The starting design was a nanobody of 120 residues, set against a RelE/StbE family toxin of a type II toxin-antitoxin system from Candidatus Gottesmanbacteria. It lay across the toxin's helices and a nearby strand, using CDR2, CDR3 and part of its framework. All structures and outcomes here were computed, and none was checked by experiment.

Target sequence: MIIRYHKRFFKHFKQRIVSNLSLDRKYTKRLPLFLSDPKQALLNDHALHGDLEGYRSFSVTGDIRVVYRYEDENIKFYDIGTHNQVY

Starting nanobody, numbered sequentially along the chain: QVQLQESGGGLVQAGGSLRLSCAASGSILSIVIMGWYRQAPGKQRELVAAIFDIGETVYANSVKGRFTISRDNAANTVYLQMNSLKPEDTAVYYCNVLLQLSPNKYSAYWGQGTQVTVSS

The two are predicted to dock like this:
Amino acid sequence: MIIRYHKRFFKHFKQRIVSNLSLDRKYTKRLPLFLSDPKQALLNDHALHGDLEGYRSFSVTGDIRVVYRYEDENIKFYDIGTHNQVY
Amino acid sequence: QVQLQESGGGLVQAGGSLRLSCAASGSILSIVIMGWYRQAPGKQRELVAAIFDIGETVYANSVKGRFTISRDNAANTVYLQMNSLKPEDTAVYYCNVLLQLSPNKYSAYWGQGTQVTVSS
Repeated sequence: MIIRYHKRFFKHFKQRIVSNLSLDRKYTKRLPLFLSDPKQALLNDHALHGDLEGYRSFSVTGDIRVVYRYEDENIKFYDIGTHNQVY
Repeated sequence: QVQLQESGGGLVQAGGSLRLSCAASGSILSIVIMGWYRQAPGKQRELVAAIFDIGETVYANSVKGRFTISRDNAANTVYLQMNSLKPEDTAVYYCNVLLQLSPNKYSAYWGQGTQVTVSS
């Protein structure tokens, strides 16, 4: 499985996560857990609906989520931010 | 098992340059992200720079334009070129890598840290 990234993910990662010590640290801890087993309860991984039908999200911490989708046999990260920022 | 070997730290005068390196070795299927963090006394550890497997880089605002991260995929090694060093860059620098160890196992690893001291 290869991880792909939408340019929006990197734009918002740089703006929202890199500058925040707490959020960067939590992302660094959560990402390997998600990649190893997305079914873990703390990730709250679930399908999205409405305008984001066909996408999924997992929790980094508190209100911060990664929006992603499976594409062929790969995973693509589309956005990262608070609930209000990405939904 | 995985080992990280860091090198390149030391004492340098303000305005000088240093190059850090971190080589990952052991049973590694692939490398997802490599990067550098730093921690000054009394401060929290902070991201300095990271490079993703697709080549995208991110930098802390305080180091943009002065530091350059790069990687040698054949050697599983990440570098941090630090130019125009300031006393504020004084910290212990840690290599951090996100590795794939097997098809369904990913883990993050930290180096032991290397001291960088920038004198005025």

In CDR2, F52 and I54 packed against the target's Y5 and F10. E56 touched target F10 and formed a salt bridge with K14, while V58 rested on target F13, K14 and V18. From the framework, Y37 hydrogen-bonded to the target's D24 and T28, L47 lay against its V18 and D24, and E46 met its L21. In CDR3, L98 covered target L31 and P32, and Y106 leaned on target P32 and L35, with a backbone hydrogen bond to S36.

The first variant paired I33G with F52Y and was predicted to bind far more weakly than the start. I33 had only grazed target L31, whereas F52 had sat on target Y5 and F10. The variant had no reliable pose. A hydroxyl might fit poorly among those rings, or glycine might loosen CDR1, but the two effects could not be separated.

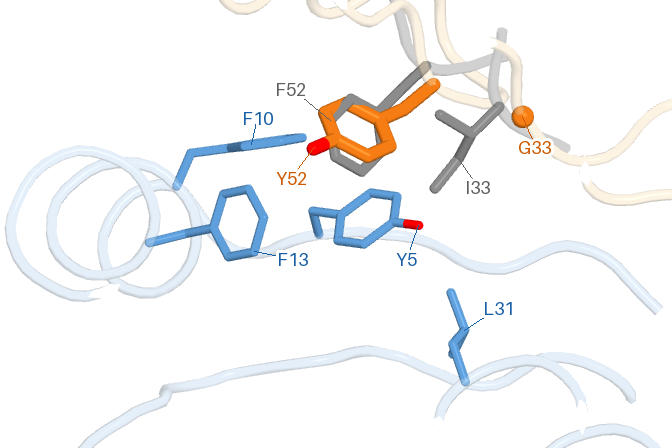
F52Y and I33G near target Y5, F10, F13 and L31, with old side chains gray, new ones orange and target residues blue. These views use one predicted model apiece and draw its polar contacts as dashes; some don't hold up in repeat predictions, and the text doesn't count them.

L98G with N104S seemed, in the model, strongly unfavorable to binding. No dependable placement emerged. Glycine removed the side chain covering target L31 and P32, a plausible cost, although the change at N104, which had skimmed target S36, could also have contributed.

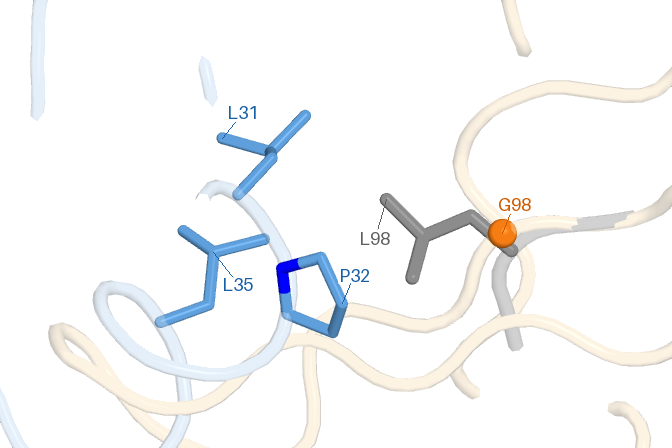
L98G, overlaid on the earlier pose, with target L31, P32 and L35.

For F52L with Y106L, the computed verdict was severely detrimental. Both mutations exchanged a ring for a smaller, branched side chain, one at target Y5 and F10, the other at target P32 and L35. The binder lost its defined pose, suggesting that hydrophobicity alone was insufficient at one or both sites.

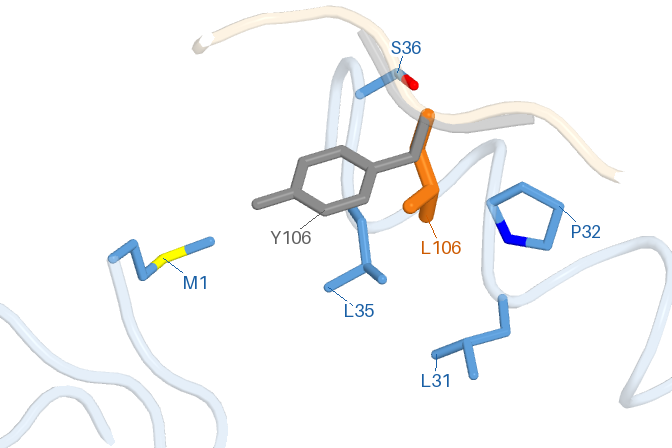
Y106L, overlaid on the earlier pose, with target M1, L31, P32, L35 and S36.

N104Y was likely detrimental to binding, relative to the running best. The asparagine had hardly reached target S36. The tyrosine packed against target Y5 and made a backbone-to-backbone hydrogen bond with I3, but in a different pose, so these contacts were no simple addition to the old interface.

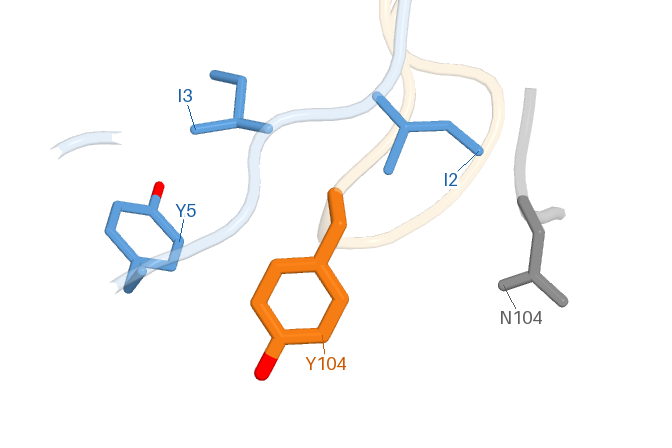
N104Y with target I2, I3 and Y5, the old binder overlaid on the new pose.

Swapping in K105L was expected to leave a much weaker binder. The lysine had made only glancing contact with target S36, yet the variant could not be placed with confidence. The contacts did not explain this loss.

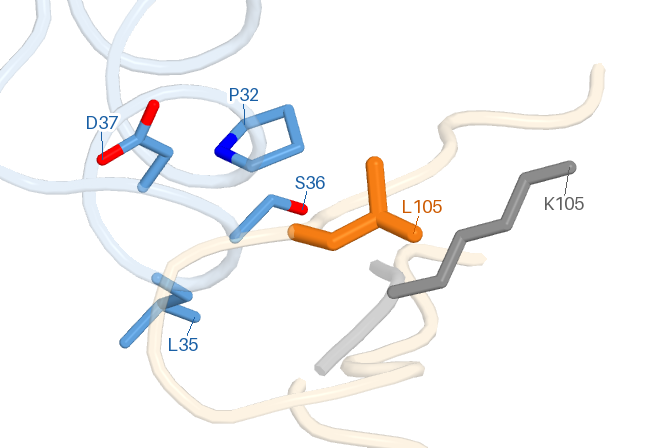
K105L, overlaid on the earlier pose, with target P32, L35, S36 and D37.

Together, E56H, Y59V, N104Q and K105N appeared highly unfavorable to predicted binding, and gave no settled pose. Histidine removed the negative charge that had paired with target K14. The other three positions had been marginal, near target V18 or S36, but K105L had already shown that a marginal position could matter, so the salt bridge could not be singled out.

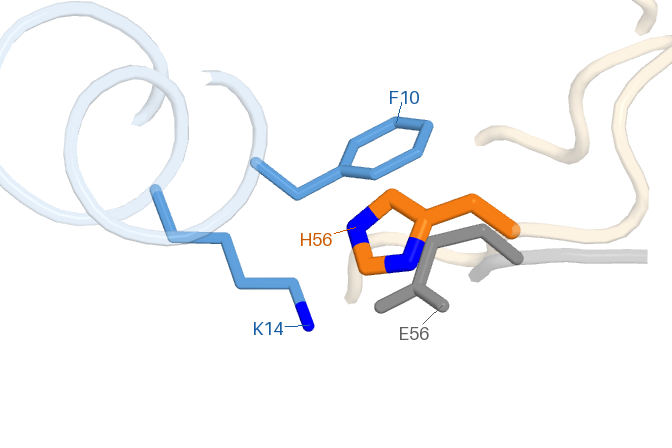
E56H, overlaid on the earlier pose, with target F10 and K14.

The computed verdict on I54V was beneficial, and it became the running best. Valine kept the packing on target Y5 and F10 with one carbon fewer, and the binder's E56 gained packing against target K14. The shorter side chain may have let CDR2 settle more snugly.

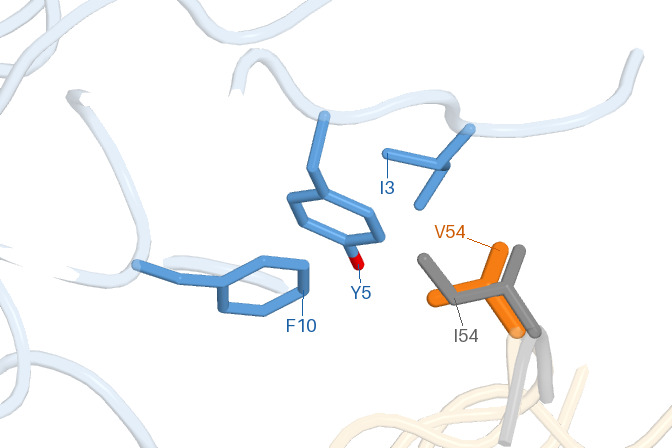
I54V with target I3, Y5 and F10.

N104Y, now added to the V54 design, was again likely to weaken binding. As before, a slight touch on target S36 gave way to packing on Y5 and backbone pairing with I3 in another pose. The ring seemed to encourage a competing arrangement.

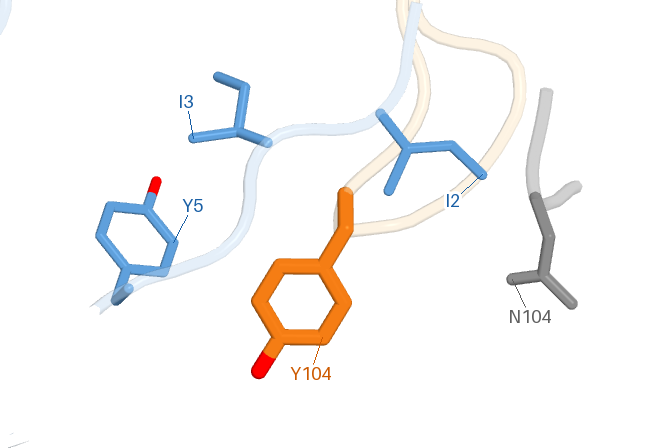
N104Y with target I2, I3 and Y5, the old binder overlaid on the new pose.

Swapping in V32I was predicted to leave about as good a binder, and it was not kept. Both side chains merely brushed target I3 and Y5, so the extra carbon apparently found little to grip.

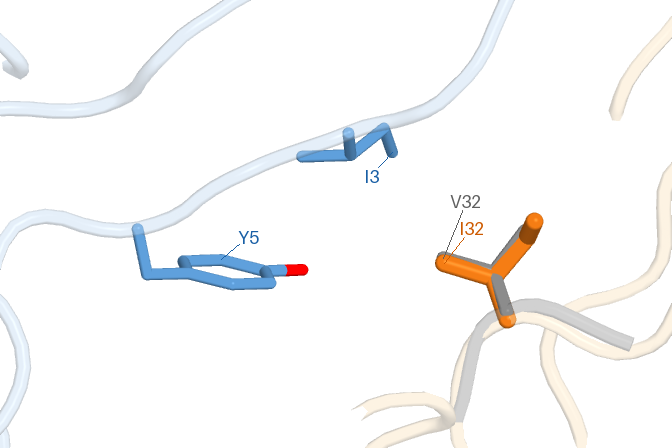
V32I with target I3 and Y5.

N96T with Y106L seemed very unfavorable to modelled binding. N96 had scarcely met target T28, while Y106 had supplied a broad face to target P32 and L35. This was the second variant with leucine at 106 to lack a credible pose, which cast suspicion on that mutation without isolating it.

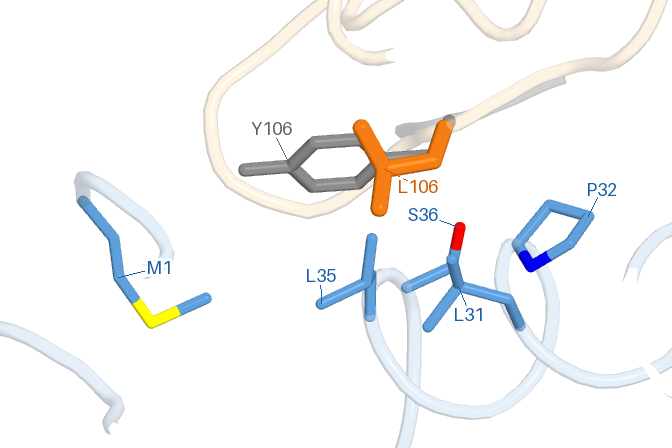
Y106L, overlaid on the earlier pose, with target M1, L31, P32, L35 and S36.

For V32P, F52I, V54R and Y106H together, the predicted verdict was heavily detrimental. The binder adopted a different pose. Its positions 52 and 54 left the target's aromatic patch, with I52 moving to target T28 and K29 and R54 hovering near L21, D24 and R25. H106 left target P32 and L35 to hydrogen-bond with I3 and Y5, and the binder's P32 held no steady contact. Altering both hydrophobic anchors at once probably undid the original fit.

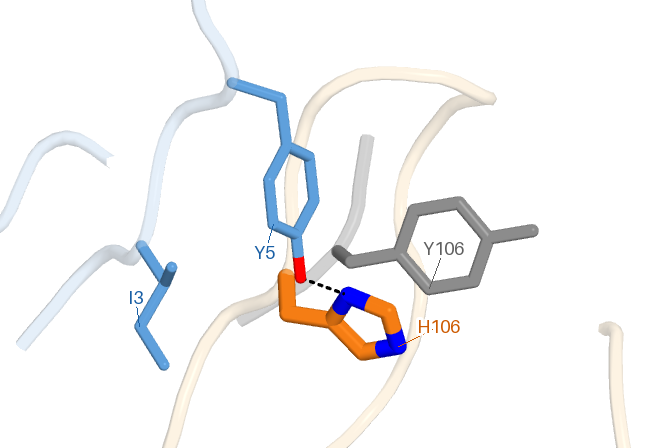
Y106H with target I3 and Y5, the old binder overlaid on the new pose.

V32I with I33K was likely beneficial for binding, and both were carried into the running best. I32 now packed against target I3. Where I33 had grazed target L31, the lysine formed a salt bridge with D24, lay along Y27 and hydrogen-bonded to T28. The binder's Y37 also gained contact with target R25. Since V32I alone had been neutral, the gain probably required the lysine, whose long chain could carry a charge to the target's aspartate.

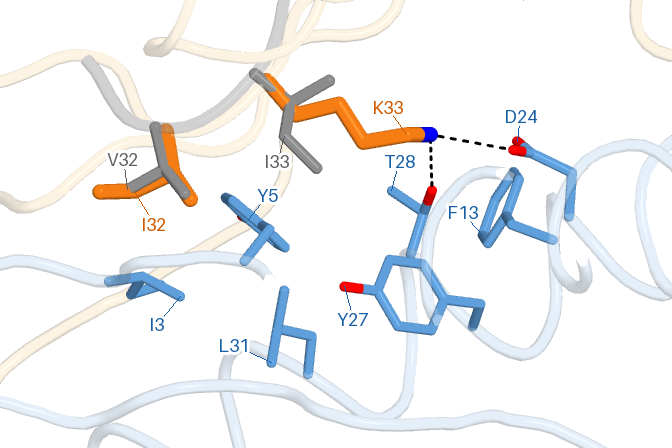
I33K and V32I with target I3, Y5, F13, D24, Y27, T28 and L31.

Swapping in Y106E was expected to weaken binding greatly. No convincing pose remained. This mutation stood alone, and it suggested that a flexible, charged side chain could not replace a ring against the nonpolar P32 and L35 of the target.

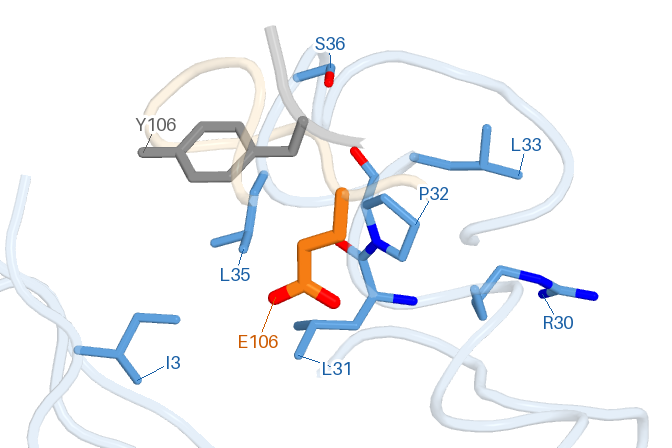
Y106E, overlaid on the earlier pose, with target I3, R30, L31, P32, L33, L35 and S36.

The combination of T57V, V58L, Y106F and A108M appeared markedly unfavorable in the prediction. F106 preserved the tyrosine's contacts and added target M1, and M108 packed on target T28 and P32, which alanine had barely reached. However, L58 lost target V18 while keeping F13 and K14, position 57 lost its faint touch on target K14, and the binder's K33 lost its hold on target D24, Y27 and T28. No one mutation could be blamed.

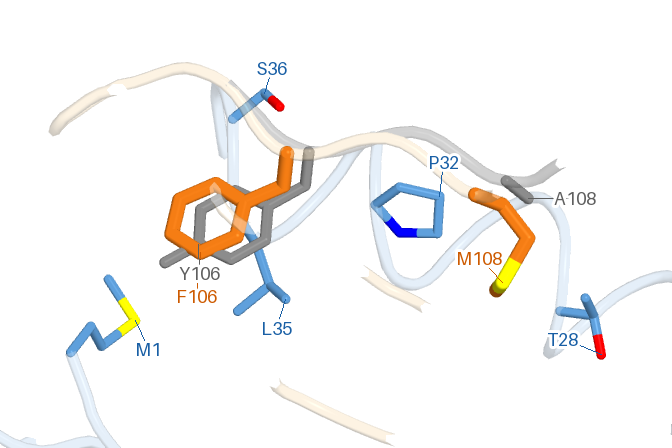
Y106F and A108M with target M1, T28, P32, L35 and S36.

The computed verdict on A108N was inconsequential, so the running best stood. In place of alanine's light contact with target T28 and P32, the amide hydrogen-bonded to the backbone of T28. The binder's K33 again let go of target D24, Y27 and T28, and gain and loss may have cancelled.

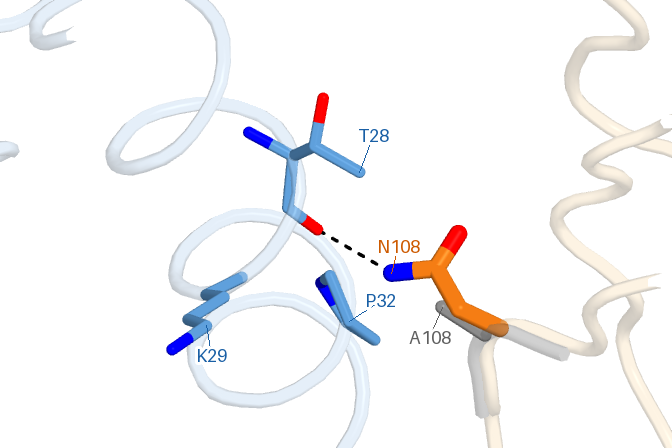
A108N with target T28, K29 and P32.

D53N, N96L, Y106F and A108N together were likely beneficial for binding, and all four entered the running best. D53 had only skirted target I3 and Y5, whereas N53 hydrogen-bonded to Y5 and to the backbone of I3. An amide can donate a hydrogen bond to a backbone carbonyl, which a charged aspartate cannot. F106 added target M1 to the tyrosine's contacts, N108 bonded to the backbone of target T28, and L96 stayed as marginal to T28 as the asparagine had been. The binder's K33 contacts were again lost. A108N alone had been neutral, so the gain presumably needed at least one of the other three.

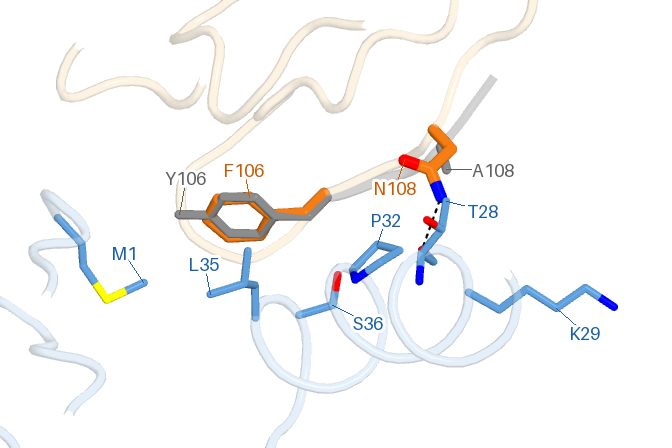
Y106F and A108N with target M1, T28, K29, P32, L35 and S36.

Swapping in F52L and V58H was predicted to leave a far weaker binder, with no trustworthy pose. Leucine removed the ring that had met target Y5, F10 and F13, and histidine put a bulkier, polar group where valine had fitted target F13, K14 and V18. Either could have disrupted CDR2.

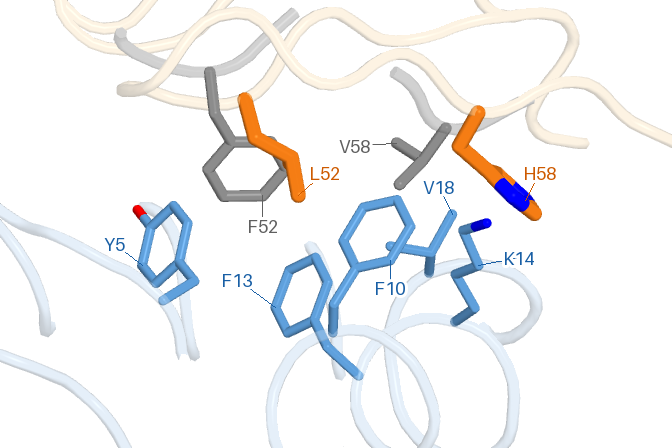
F52L and V58H with target Y5, F10, F13, K14 and V18.

The best design overall thus carried V32I, I33K, D53N, I54V, N96L, Y106F and A108N. It had a confidently modelled interface and was predicted to bind far better than the start.

Final sequence: QVQLQESGGGLVQAGGSLRLSCAASGSILSIIKMGWYRQAPGKQRELVAAIFNVGETVYANSVKGRFTISRDNAANTVYLQMNSLKPEDTAVYYCLVLLQLSPNKFSNYWGQGTQVTVSS

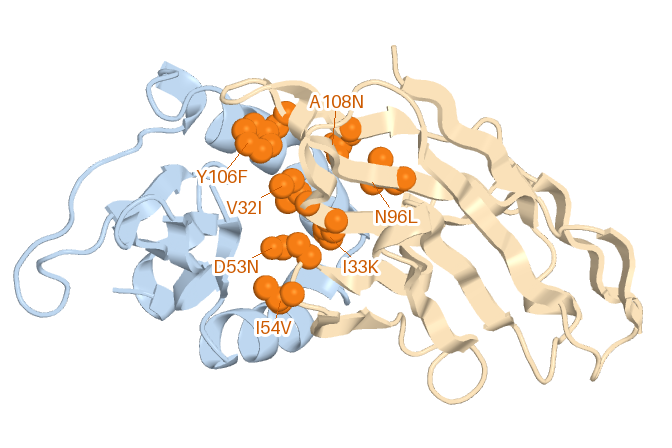
The whole final complex, target pale blue and binder pale orange, with side chains that differ from the start as orange spheres.

Taken together, the predictions favored a binder that covered two hydrophobic patches. At the target's Y5, F10, F13 and V18, that meant phenylalanine at binder position 52 and compact valines at 54 and 58, with I32 on neighboring target I3. At the target's L31, P32 and L35, it meant leucine at 98 and tyrosine or phenylalanine at 106. The evidence for 52, 58 and 98 came only from combined mutations.

Around these patches, the favored design placed polar groups with partners: E56 at target K14, N53 at target I3 and Y5, N108 at the backbone of target T28, and framework Y37 at target D24 and T28, beside the packing of L47. Lysine at 33 could pair with target D24, but the best design did without that contact. The predictions argued against glutamate at 106, tyrosine at 104 and leucine at 105, and, less directly, against stripping the rings from 52 and 106 or the side chain from 98.